Q: The target is the curli assembly protein CsgC from Methylobacterium: MPSLTVDPPVLCRVVESRSAETTRLALRVEAPRGTAGRYSLVVRKSDPAGTATMQQGGGFDLAPGETRDVGNLTVSVLPNGQLRIDASVLIDGRKINCGHISIYDL

The starting antibody Fv is: VH: QVQLVQSGAEVKKPGASVKVSCKASGYTFTYYDMHWVRQAPGQGLEWMGWIDIGDGTTNYAQKVQGRVTMTADTSTSTAYMDLRSLRSDDTAVYYCARYDKDTGGFVWGQGTTVTVSS VL: DIVMTQTPLSLSVTPGQPASISCKSSQSLLWSPGITELYWYLQKPGQPPQLLIYEVSNRFSGVPDRFSGSGSGTDFTLKISRVEAEDVGIYYCMQNLEVPVTFGQGTKVEIK

Structure prediction before any mutation:
Amino acid sequence: MPSLTVDPPVLCRVVESRSAETTRLALRVEAPRGTAGRYSLVVRKSDPAGTATMQQGGGFDLAPGETRDVGNLTVSVLPNGQLRIDASVLIDGRKINCGHISIYDL
Amino acid sequence: QVQLVQSGAEVKKPGASVKVSCKASGYTFTYYDMHWVRQAPGQGLEWMGWIDIGDGTTNYAQKVQGRVTMTADTSTSTAYMDLRSLRSDDTAVYYCARYDKDTGGFVWGQGTTVTVSS
Amino acid sequence: DIVMTQTPLSLSVTPGQPASISCKSSQSLLWSPGITELYWYLQKPGQPPQLLIYEVSNRFSGVPDRFSGSGSGTDFTLKISRVEAEDVGIYYCMQNLEVPVTFGQGTKVEIK
């Protein structure tokens, strides 16, 4: 049976950095060859103040070997909060999962 | 400004081949896949496939698999679609189309009419 | 393959009257929450297709506000609030969620 697996046009992941009151989330995309595409970053927050959904999306074009944070969101989260993060890239009908992440006890 | 300028109309007999060119300008040619779409007279739009300009990888629609070759020349920023073993039902306008990263739609060439008749 | 089905295939409209075109996909076009890969094109006589609406409801630059798109999941609608002579042509819906890229059959809009 021939393989249907093809090397992805990009590698991608969610990068988190925390400060005392905020969490910054970035969608980092690495293009081994020049590539254009679109990204989606969706963050759902739940904490004692309530719930919220934040989302960001858009286009990108990257040079060969370029790494870029194509999406950035900063979220204020009260103690004992939860974040659920869904990130993906779409390139000409090729959907790439960059993360489906739950973060507890912030 | 992005432009896609295609080669002129072609008249061919059944069994022949045609090679349509699409010269790109106004963007970095190797960053974007090139799609080919055709439209038979009085018919809708039919996707034929794409080529990754950067590495030459191709993906062809099932209906034309085995008869089509898509290529590119990065030194001239020109994409090509070569369709072999032409039949009368290959008569169509052939479009090159570039993915638009900001909308997810396409930027289209002006079209190339290919007529296949005996 | 995702099949795109348009209705009606033809419309004859008195100038200034509204028009509505339906597009149904054989499966959901949702890419991610809040983002659906459904597009509308107008092909005027003798021209390549032109983008009207991207991602269901966003008008492309320069498209008059008499054009609007709506829908979700598998059911989508393009509306023209008052049809003008320059709106004559064939309207296509398109999905760009997965290959092969597929189009509706087209809806020819004419002035009566």

A: Every structure and binding outcome here is computed rather than measured, with each verdict resting on a predicted interface.

Q: With the heavy chain (HC) and light chain (LC) each numbered sequentially, true or false: the HC Thr103Ser mutant would outperform the starting design in binding the target.

A: False, it is predicted to underperform. HC Thr103, in CDR-H3, only grazes target Arg38. Serine keeps the hydroxyl and drops a methyl group, yet the mutant cannot be placed reliably on the target. The branched threonine may help shape the loop, but its faint contact doesn't explain the result. The starting design remains the running best.

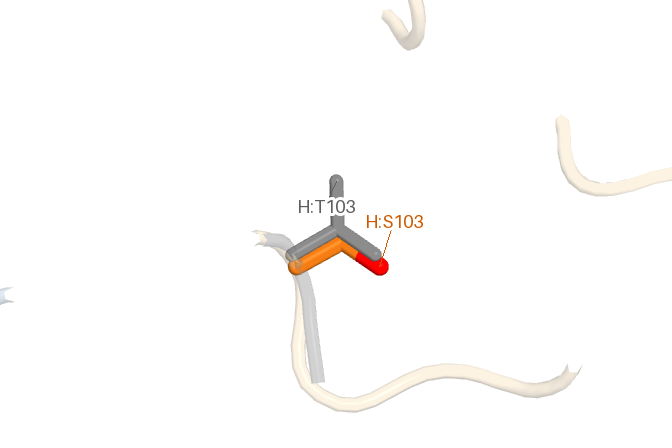
HC Thr103Ser is shown with the old side chain gray and the new one orange; target residues, blue in these close-ups, are too distant to appear here. Here and below, any dashes link polar atoms that lie close in one sampled model; some don't hold up in repeat predictions, and the text doesn't count them.

Q: Does the HC Tyr32Met mutant bind the target more tightly than the running best does?

A: No, less tightly, according to the prediction. HC Tyr32, in CDR-H1, rests against target Ala36. With flexible methionine replacing the rigid ring, no dependable bound arrangement emerges, so there are no new contacts to interpret. Tyrosine stays.

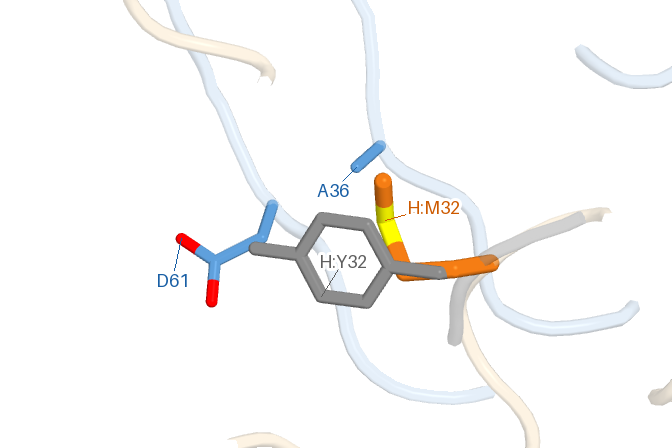
HC Tyr32Met is shown with target Ala36 and Asp61.

Q: Would HC Lys101Arg hurt the binder's grip on the target?

A: Yes, it is expected to weaken binding, so lysine stays. HC Lys101, in CDR-H3, lies against target Ala36, Phe60 and Asp61. Arginine preserves the positive charge, but the mutant's placement is uncertain. Its broad, flat guanidinium group may fit poorly where the slimmer lysine sits.

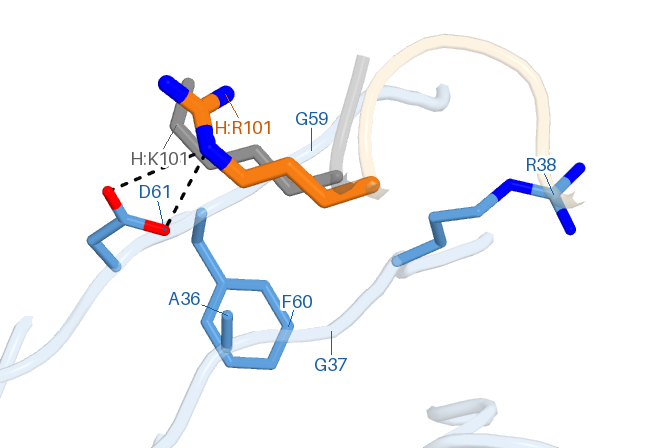
HC Lys101Arg is shown with target Ala36, Arg38, Phe60 and Asp61.

Q: How does binding shift, if at all, with HC Tyr32Val?

A: Predicted binding doesn't shift appreciably. Valine only brushes target Ala36, where tyrosine sits snugly. Meanwhile, HC Tyr31 gains contact with target Thr35 and Asp61, and LC Asn96 gains a hydrogen bond to target Asp92, which may offset the loss. The ring is apparently dispensable, though the contacts don't say why valine is tolerated and methionine isn't. The mutation is not carried forward.

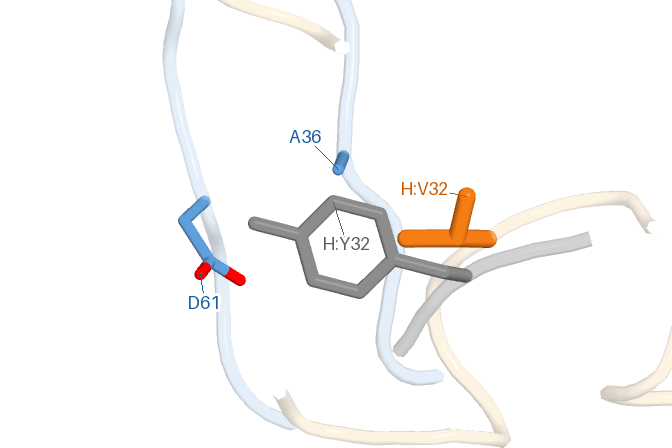
HC Tyr32Val is shown with target Ala36 and Asp61.

Q: Would HC Gly104Tyr strengthen how the binder grips the target?

A: No, it weakens the predicted grip. HC Gly104, in CDR-H3, makes only glancing contact with target Arg38, and the tyrosine mutant has no well-defined position on the target. There may be too little room for a ring, or the loop may need glycine's backbone freedom. Glycine stays.

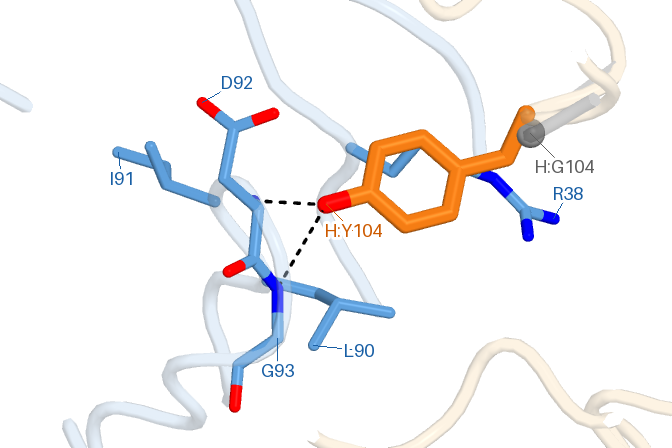
HC Gly104Tyr is shown with target Arg38, Leu90, Ile91, Asp92 and Gly93.

Q: True or false: LC Trp31Thr would outperform the running best.

A: False, it is predicted to underperform. LC Trp31, in CDR-L1, spreads across target Arg38, Tyr39, Ser40, Val89, Leu90 and Lys95, and hydrogen-bonds to target Ser88. Threonine is probably too small to cover these strands, and the mutant yields no trustworthy bound structure. Tryptophan stays.

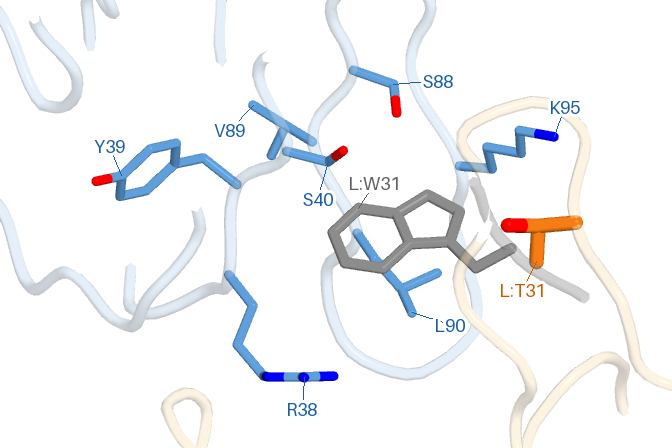
LC Trp31Thr is laid onto the earlier design's pose, with target Arg38, Tyr39, Ser40, Ser88, Val89, Leu90 and Lys95.

Q: Does LC Val99Asn bind more tightly than the running best does?

A: Yes, more tightly in the prediction. LC Val99, in CDR-L3, scarcely reaches target Asp92 and Gly93, whereas asparagine hydrogen-bonds to the backbone of that aspartate. An amide likely suits this polar loop because it can satisfy a backbone group that valine cannot. Elsewhere, HC Tyr31 gains contact with target Asp61, while packing is lost between HC Asp33 and target Asp92 and between HC Trp50 and target Arg94. This mutant becomes the running best.

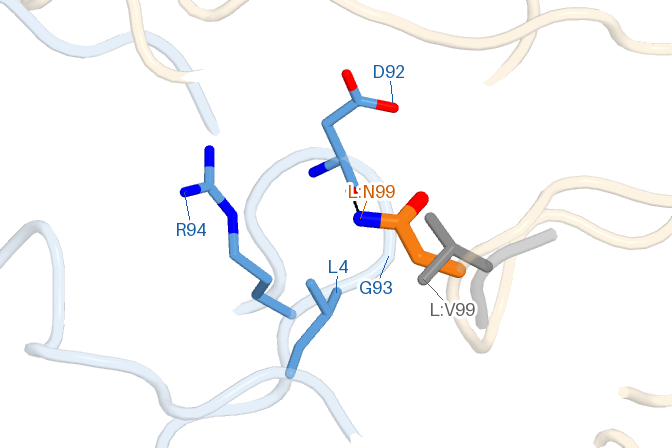
LC Val99Asn is shown with target Leu4, Asp92, Gly93 and Arg94.

Q: Would HC Asp33Gly hurt the binder's grip?

A: No, it is predicted to improve it greatly. HC Asp33, in CDR-H1, forms a salt bridge with target Arg94 but also sits close to the negative charge of target Asp92. Glycine gives up the bridge, removes the repulsion and hydrogen-bonds to target Asp92 through its backbone. HC Trp50 regains target Arg94 and HC Tyr99 settles against target Arg38, though HC His35 loses its packing with target Asp92.

The likely lesson is that relieving repulsion and freeing room for a hydrogen bond can be worth more than a salt bridge. The running best is now HC Asp33Gly + LC Val99Asn.

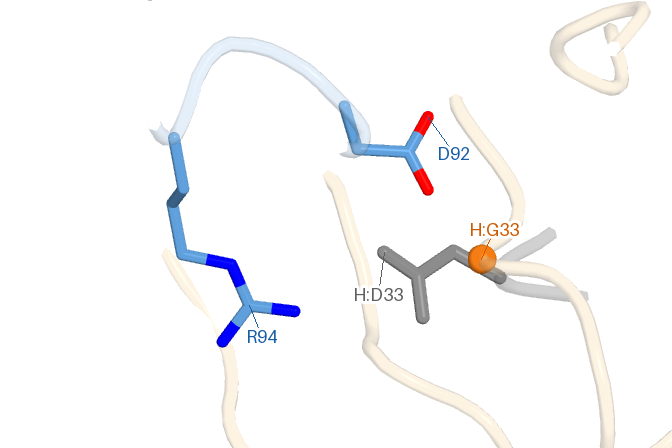
HC Asp33Gly is shown with target Asp92 and Arg94.

Q: Can you tell me how binding shifts, if at all, with LC Pro33Thr?

A: It shifts downward in the prediction. LC Pro33, in CDR-L1, leans on target Val42, and its backbone hydrogen-bonds to target Gln55. Threonine keeps the first contact but trades that bond for one to target Arg44. The trade may be unfavorable, or proline's rigidity may help position nearby LC Trp31. Proline stays.

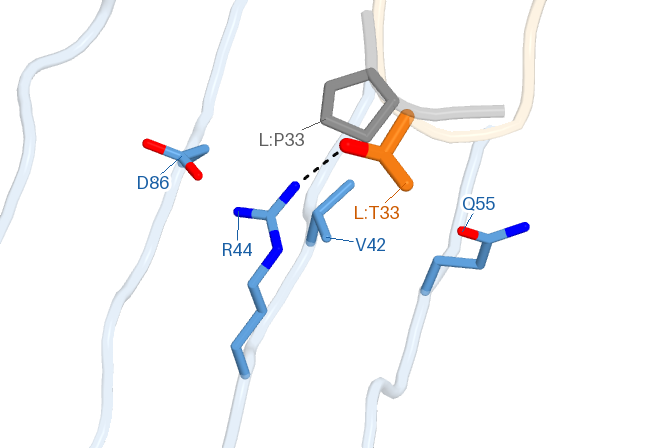
LC Pro33Thr is shown with target Val42, Arg44, Gln55 and Asp86.

Q: Would HC Asn59Ser strengthen the grip?

A: No, predicted binding stays roughly where it is. Neither residue at this CDR-H2 position makes a consistent contact with the target, which probably explains why the swap matters so little. The running best is unchanged.

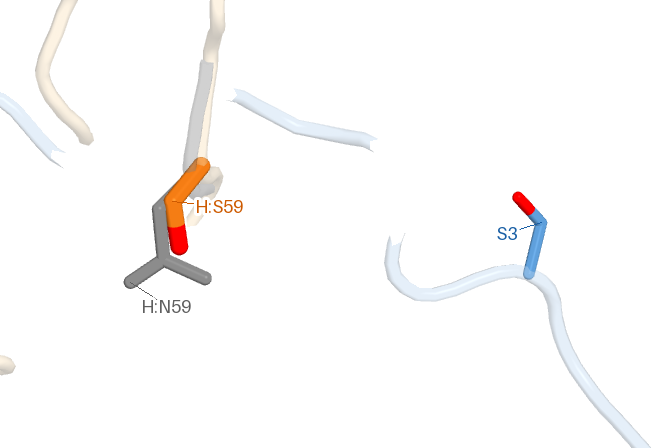
HC Asn59Ser is shown with target Ser3.

Q: True or false: LC Trp31Leu would outperform the running best.

A: False, it is expected to underperform. Leucine still meets target Leu90 and Lys95 and adds a backbone hydrogen bond to the latter, but loses tryptophan's contacts with target Arg38, Tyr39, Ser40, Ser88 and Val89.

The changes spread. Target Arg38 loses its salt bridge to LC Glu37 and its hydrogen bond to HC Tyr99, engaging the backbones of HC Lys101 and HC Asp102 instead. LC Asn99 lets go of target Asp92, while LC Pro33 picks up target Asp86. Hydrophobicity alone seems no substitute for the broad indole, so tryptophan stays.

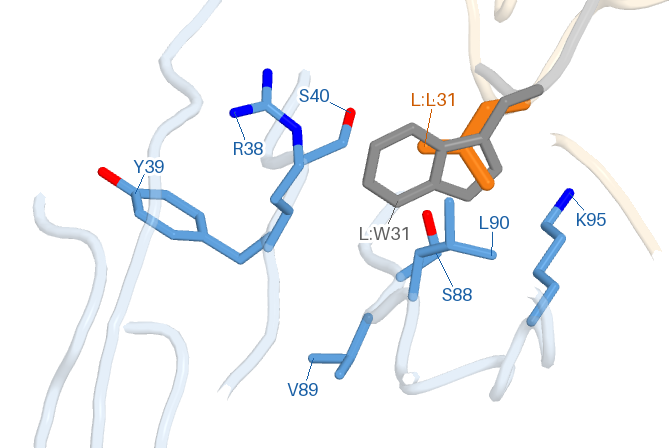
LC Trp31Leu is shown with target Arg38, Ser40, Ser88, Leu90 and Lys95.

Q: Does HC Tyr31Arg bind more tightly than the running best does?

A: No, it is modelled to bind about as tightly. HC Tyr31, in CDR-H1, covers target Gly34, Thr35 and Asp61 through Pro64. Arginine covers less, but adds a salt bridge to target Asp61 and hydrogen bonds to target Thr35 and the backbone of target Leu62. Both residues make a backbone-to-backbone hydrogen bond with target Ala36. The polar gains seem to balance the lost packing, and tyrosine stays.

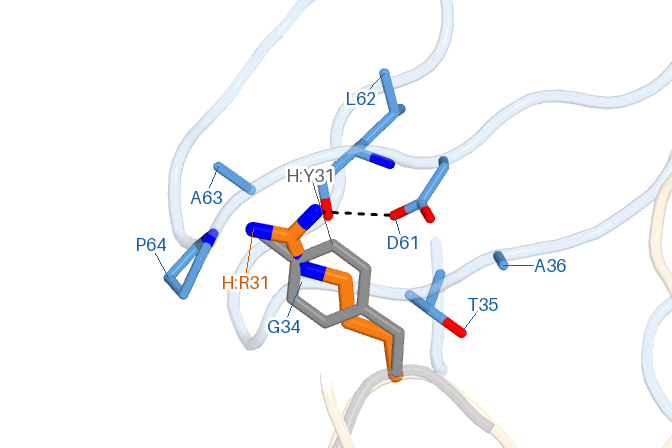
HC Tyr31Arg is shown with target Gly34 through Ala36 and Asp61 through Pro64.

Q: Would LC Leu97Gln hurt the binder's grip?

A: Yes, it is predicted to weaken binding. Both side chains at this CDR-L3 position merely skim target Leu90 and Gly93, so direct contacts don't explain it. The cause may be indirect: LC Asn99 loses its bond to the backbone of target Asp92, and target Arg38 switches its hydrogen bond from HC Tyr99 to the HC Lys101 backbone. Leucine stays.

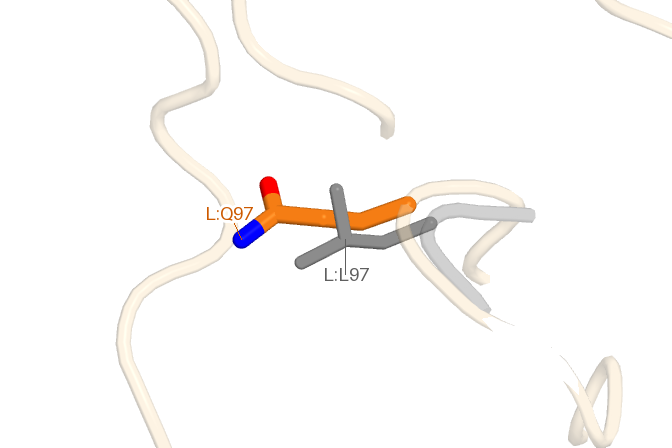
LC Leu97Gln is shown with no target residue near enough to be drawn.

Q: How does binding shift, if at all, with LC Glu37Met?

A: Computed binding shifts downward. LC Glu37, in CDR-L1, forms a salt bridge with target Arg38 and rests against target Leu90. Methionine keeps the leucine contact but has no charge to offer. Target Arg38 also exchanges its bond to HC Tyr99 for bonds to the HC Lys101 and HC Asp102 backbones, and LC Trp31 gains packing with target Ser88. These apparently don't repay the lost charge pair, and glutamate stays.

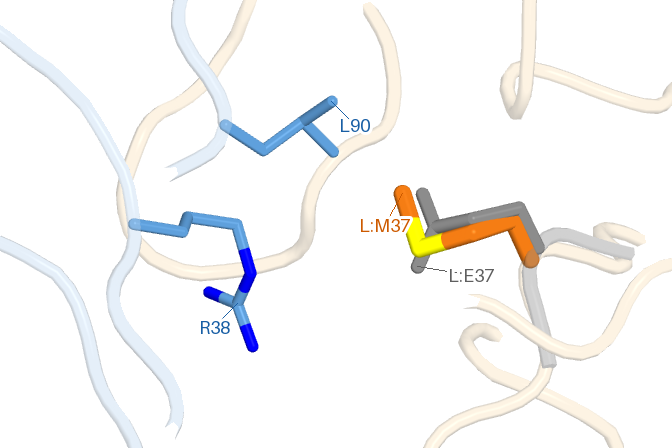
LC Glu37Met is shown with target Arg38 and Leu90.

Q: Would LC Trp31Phe strengthen how the binder grips the target?

A: No, it weakens the predicted grip severely. Phenylalanine contacts target Ser40, Ser88, Val89, Leu90 and Lys95, with a backbone hydrogen bond to the last. It misses target Arg38 and Tyr39, however, and loses tryptophan's hydrogen bond to target Ser88. Target Arg38 again switches its bond from HC Tyr99 to the HC Lys101 backbone.

Threonine, leucine and phenylalanine all lack the indole's combination of breadth and a ring NH, which may be what this site needs. The contacts don't explain why phenylalanine costs more than leucine. Tryptophan stays.

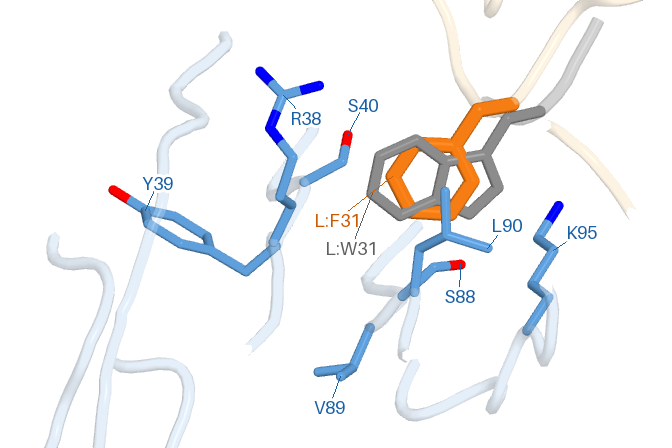
LC Trp31Phe is shown with target Arg38, Tyr39, Ser40, Ser88, Leu90 and Lys95.

Q: True or false: LC Glu37Asp would outperform the running best.

A: False, it is predicted to underperform by a wide margin. Aspartate keeps the salt bridge to target Arg38 but, being one methylene shorter, loses the contact with target Leu90. Methionine makes the opposite trade and also falls short, suggesting that this position needs both charge and reach. Glutamate stays.

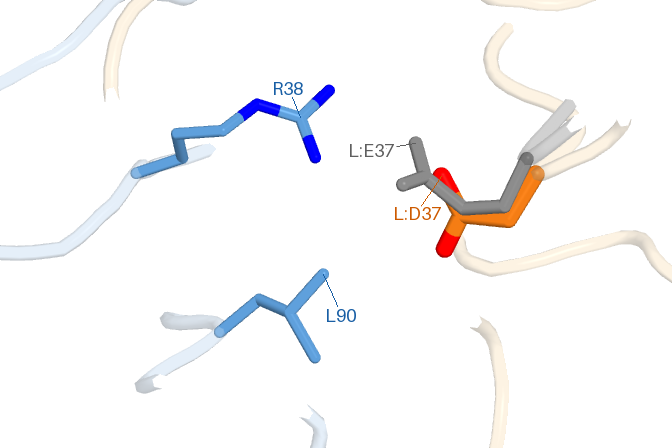
LC Glu37Asp is shown with target Arg38 and Leu90.

Q: Does HC Tyr99Thr bind more tightly than the running best does?

A: Yes, it is predicted to bind more tightly. HC Tyr99, in CDR-H3, lies against target Arg38 and Asp92 and hydrogen-bonds to target Arg38 and the backbone of target Leu90. Threonine replaces all this with a hydrogen bond to target Asp92, and HC Lys101 loses contact with target Ala36. A small hydroxyl-bearing side chain may accommodate the target's carboxylate better than a bulky ring does, enough to outweigh the lost contacts. This mutant becomes the running best.

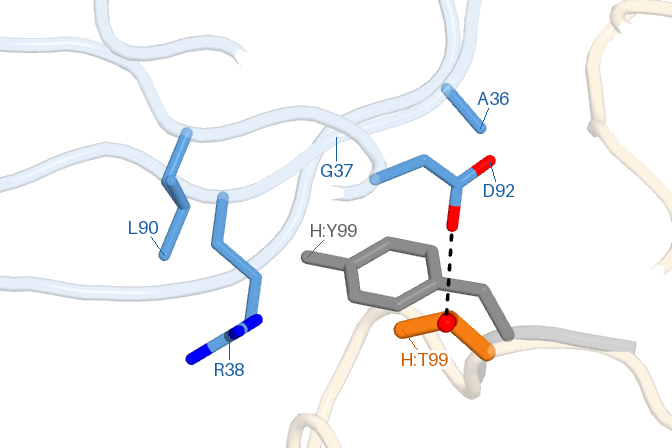
HC Tyr99Thr is shown with target Ala36, Gly37, Arg38, Leu90 and Asp92.

Q: Which design is best overall?

A: HC Asp33Gly + HC Tyr99Thr + LC Val99Asn has a confidently modelled interface and is predicted to bind far better than the starting design. Its sequence is: VH: QVQLVQSGAEVKKPGASVKVSCKASGYTFTYYGMHWVRQAPGQGLEWMGWIDIGDGTTNYAQKVQGRVTMTADTSTSTAYMDLRSLRSDDTAVYYCARTDKDTGGFVWGQGTTVTVSS VL: DIVMTQTPLSLSVTPGQPASISCKSSQSLLWSPGITELYWYLQKPGQPPQLLIYEVSNRFSGVPDRFSGSGSGTDFTLKISRVEAEDVGIYYCMQNLENPVTFGQGTKVEIK

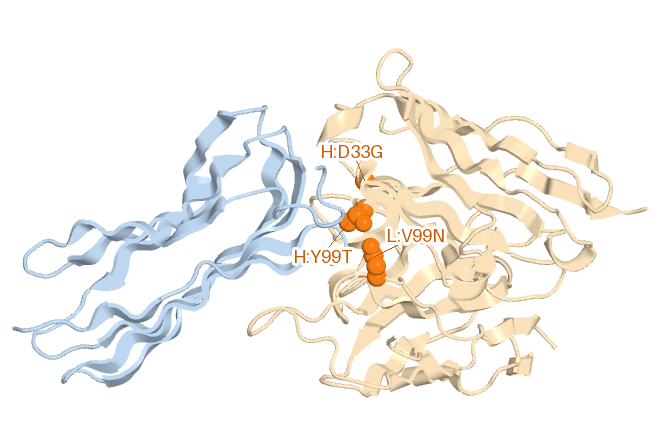
The whole final complex is shown with the target pale blue, the binder pale orange and the side chains that differ from the start as orange spheres.

Q: What does this target want from a binder?

A: The predictions favor uncharged hydrogen-bonding partners around target Asp92. Every retained mutation supplies one: HC Gly33 through its backbone, HC Thr99 with a small hydroxyl, and LC Asn99 with an amide facing the target backbone. HC His35 and HC Trp50 also bond to that aspartate in the final model.

On the target's strands, they favor the broad indole of LC Trp31, with LC Pro33 nearby, and the long acidic side chain of LC Glu37, which reaches both target Arg38 and Leu90. Other acids face arginines too, though no mutant tests them: LC Glu55 pairs with target Arg38, HC Asp55 with target Arg33, and HC Asp52 with target Arg33 and Arg94. Near target Asp61, lysine is preferred to arginine at HC position 101, while HC position 31 accepts tyrosine or arginine.

The predictions disfavor a negative charge beside target Asp92, a smaller side chain at LC Trp31, and a shorter or neutral one at LC Glu37. They also argue for keeping HC Thr103, HC Gly104 and LC Leu97, where a faint contact with the target does not mean the position is free to change.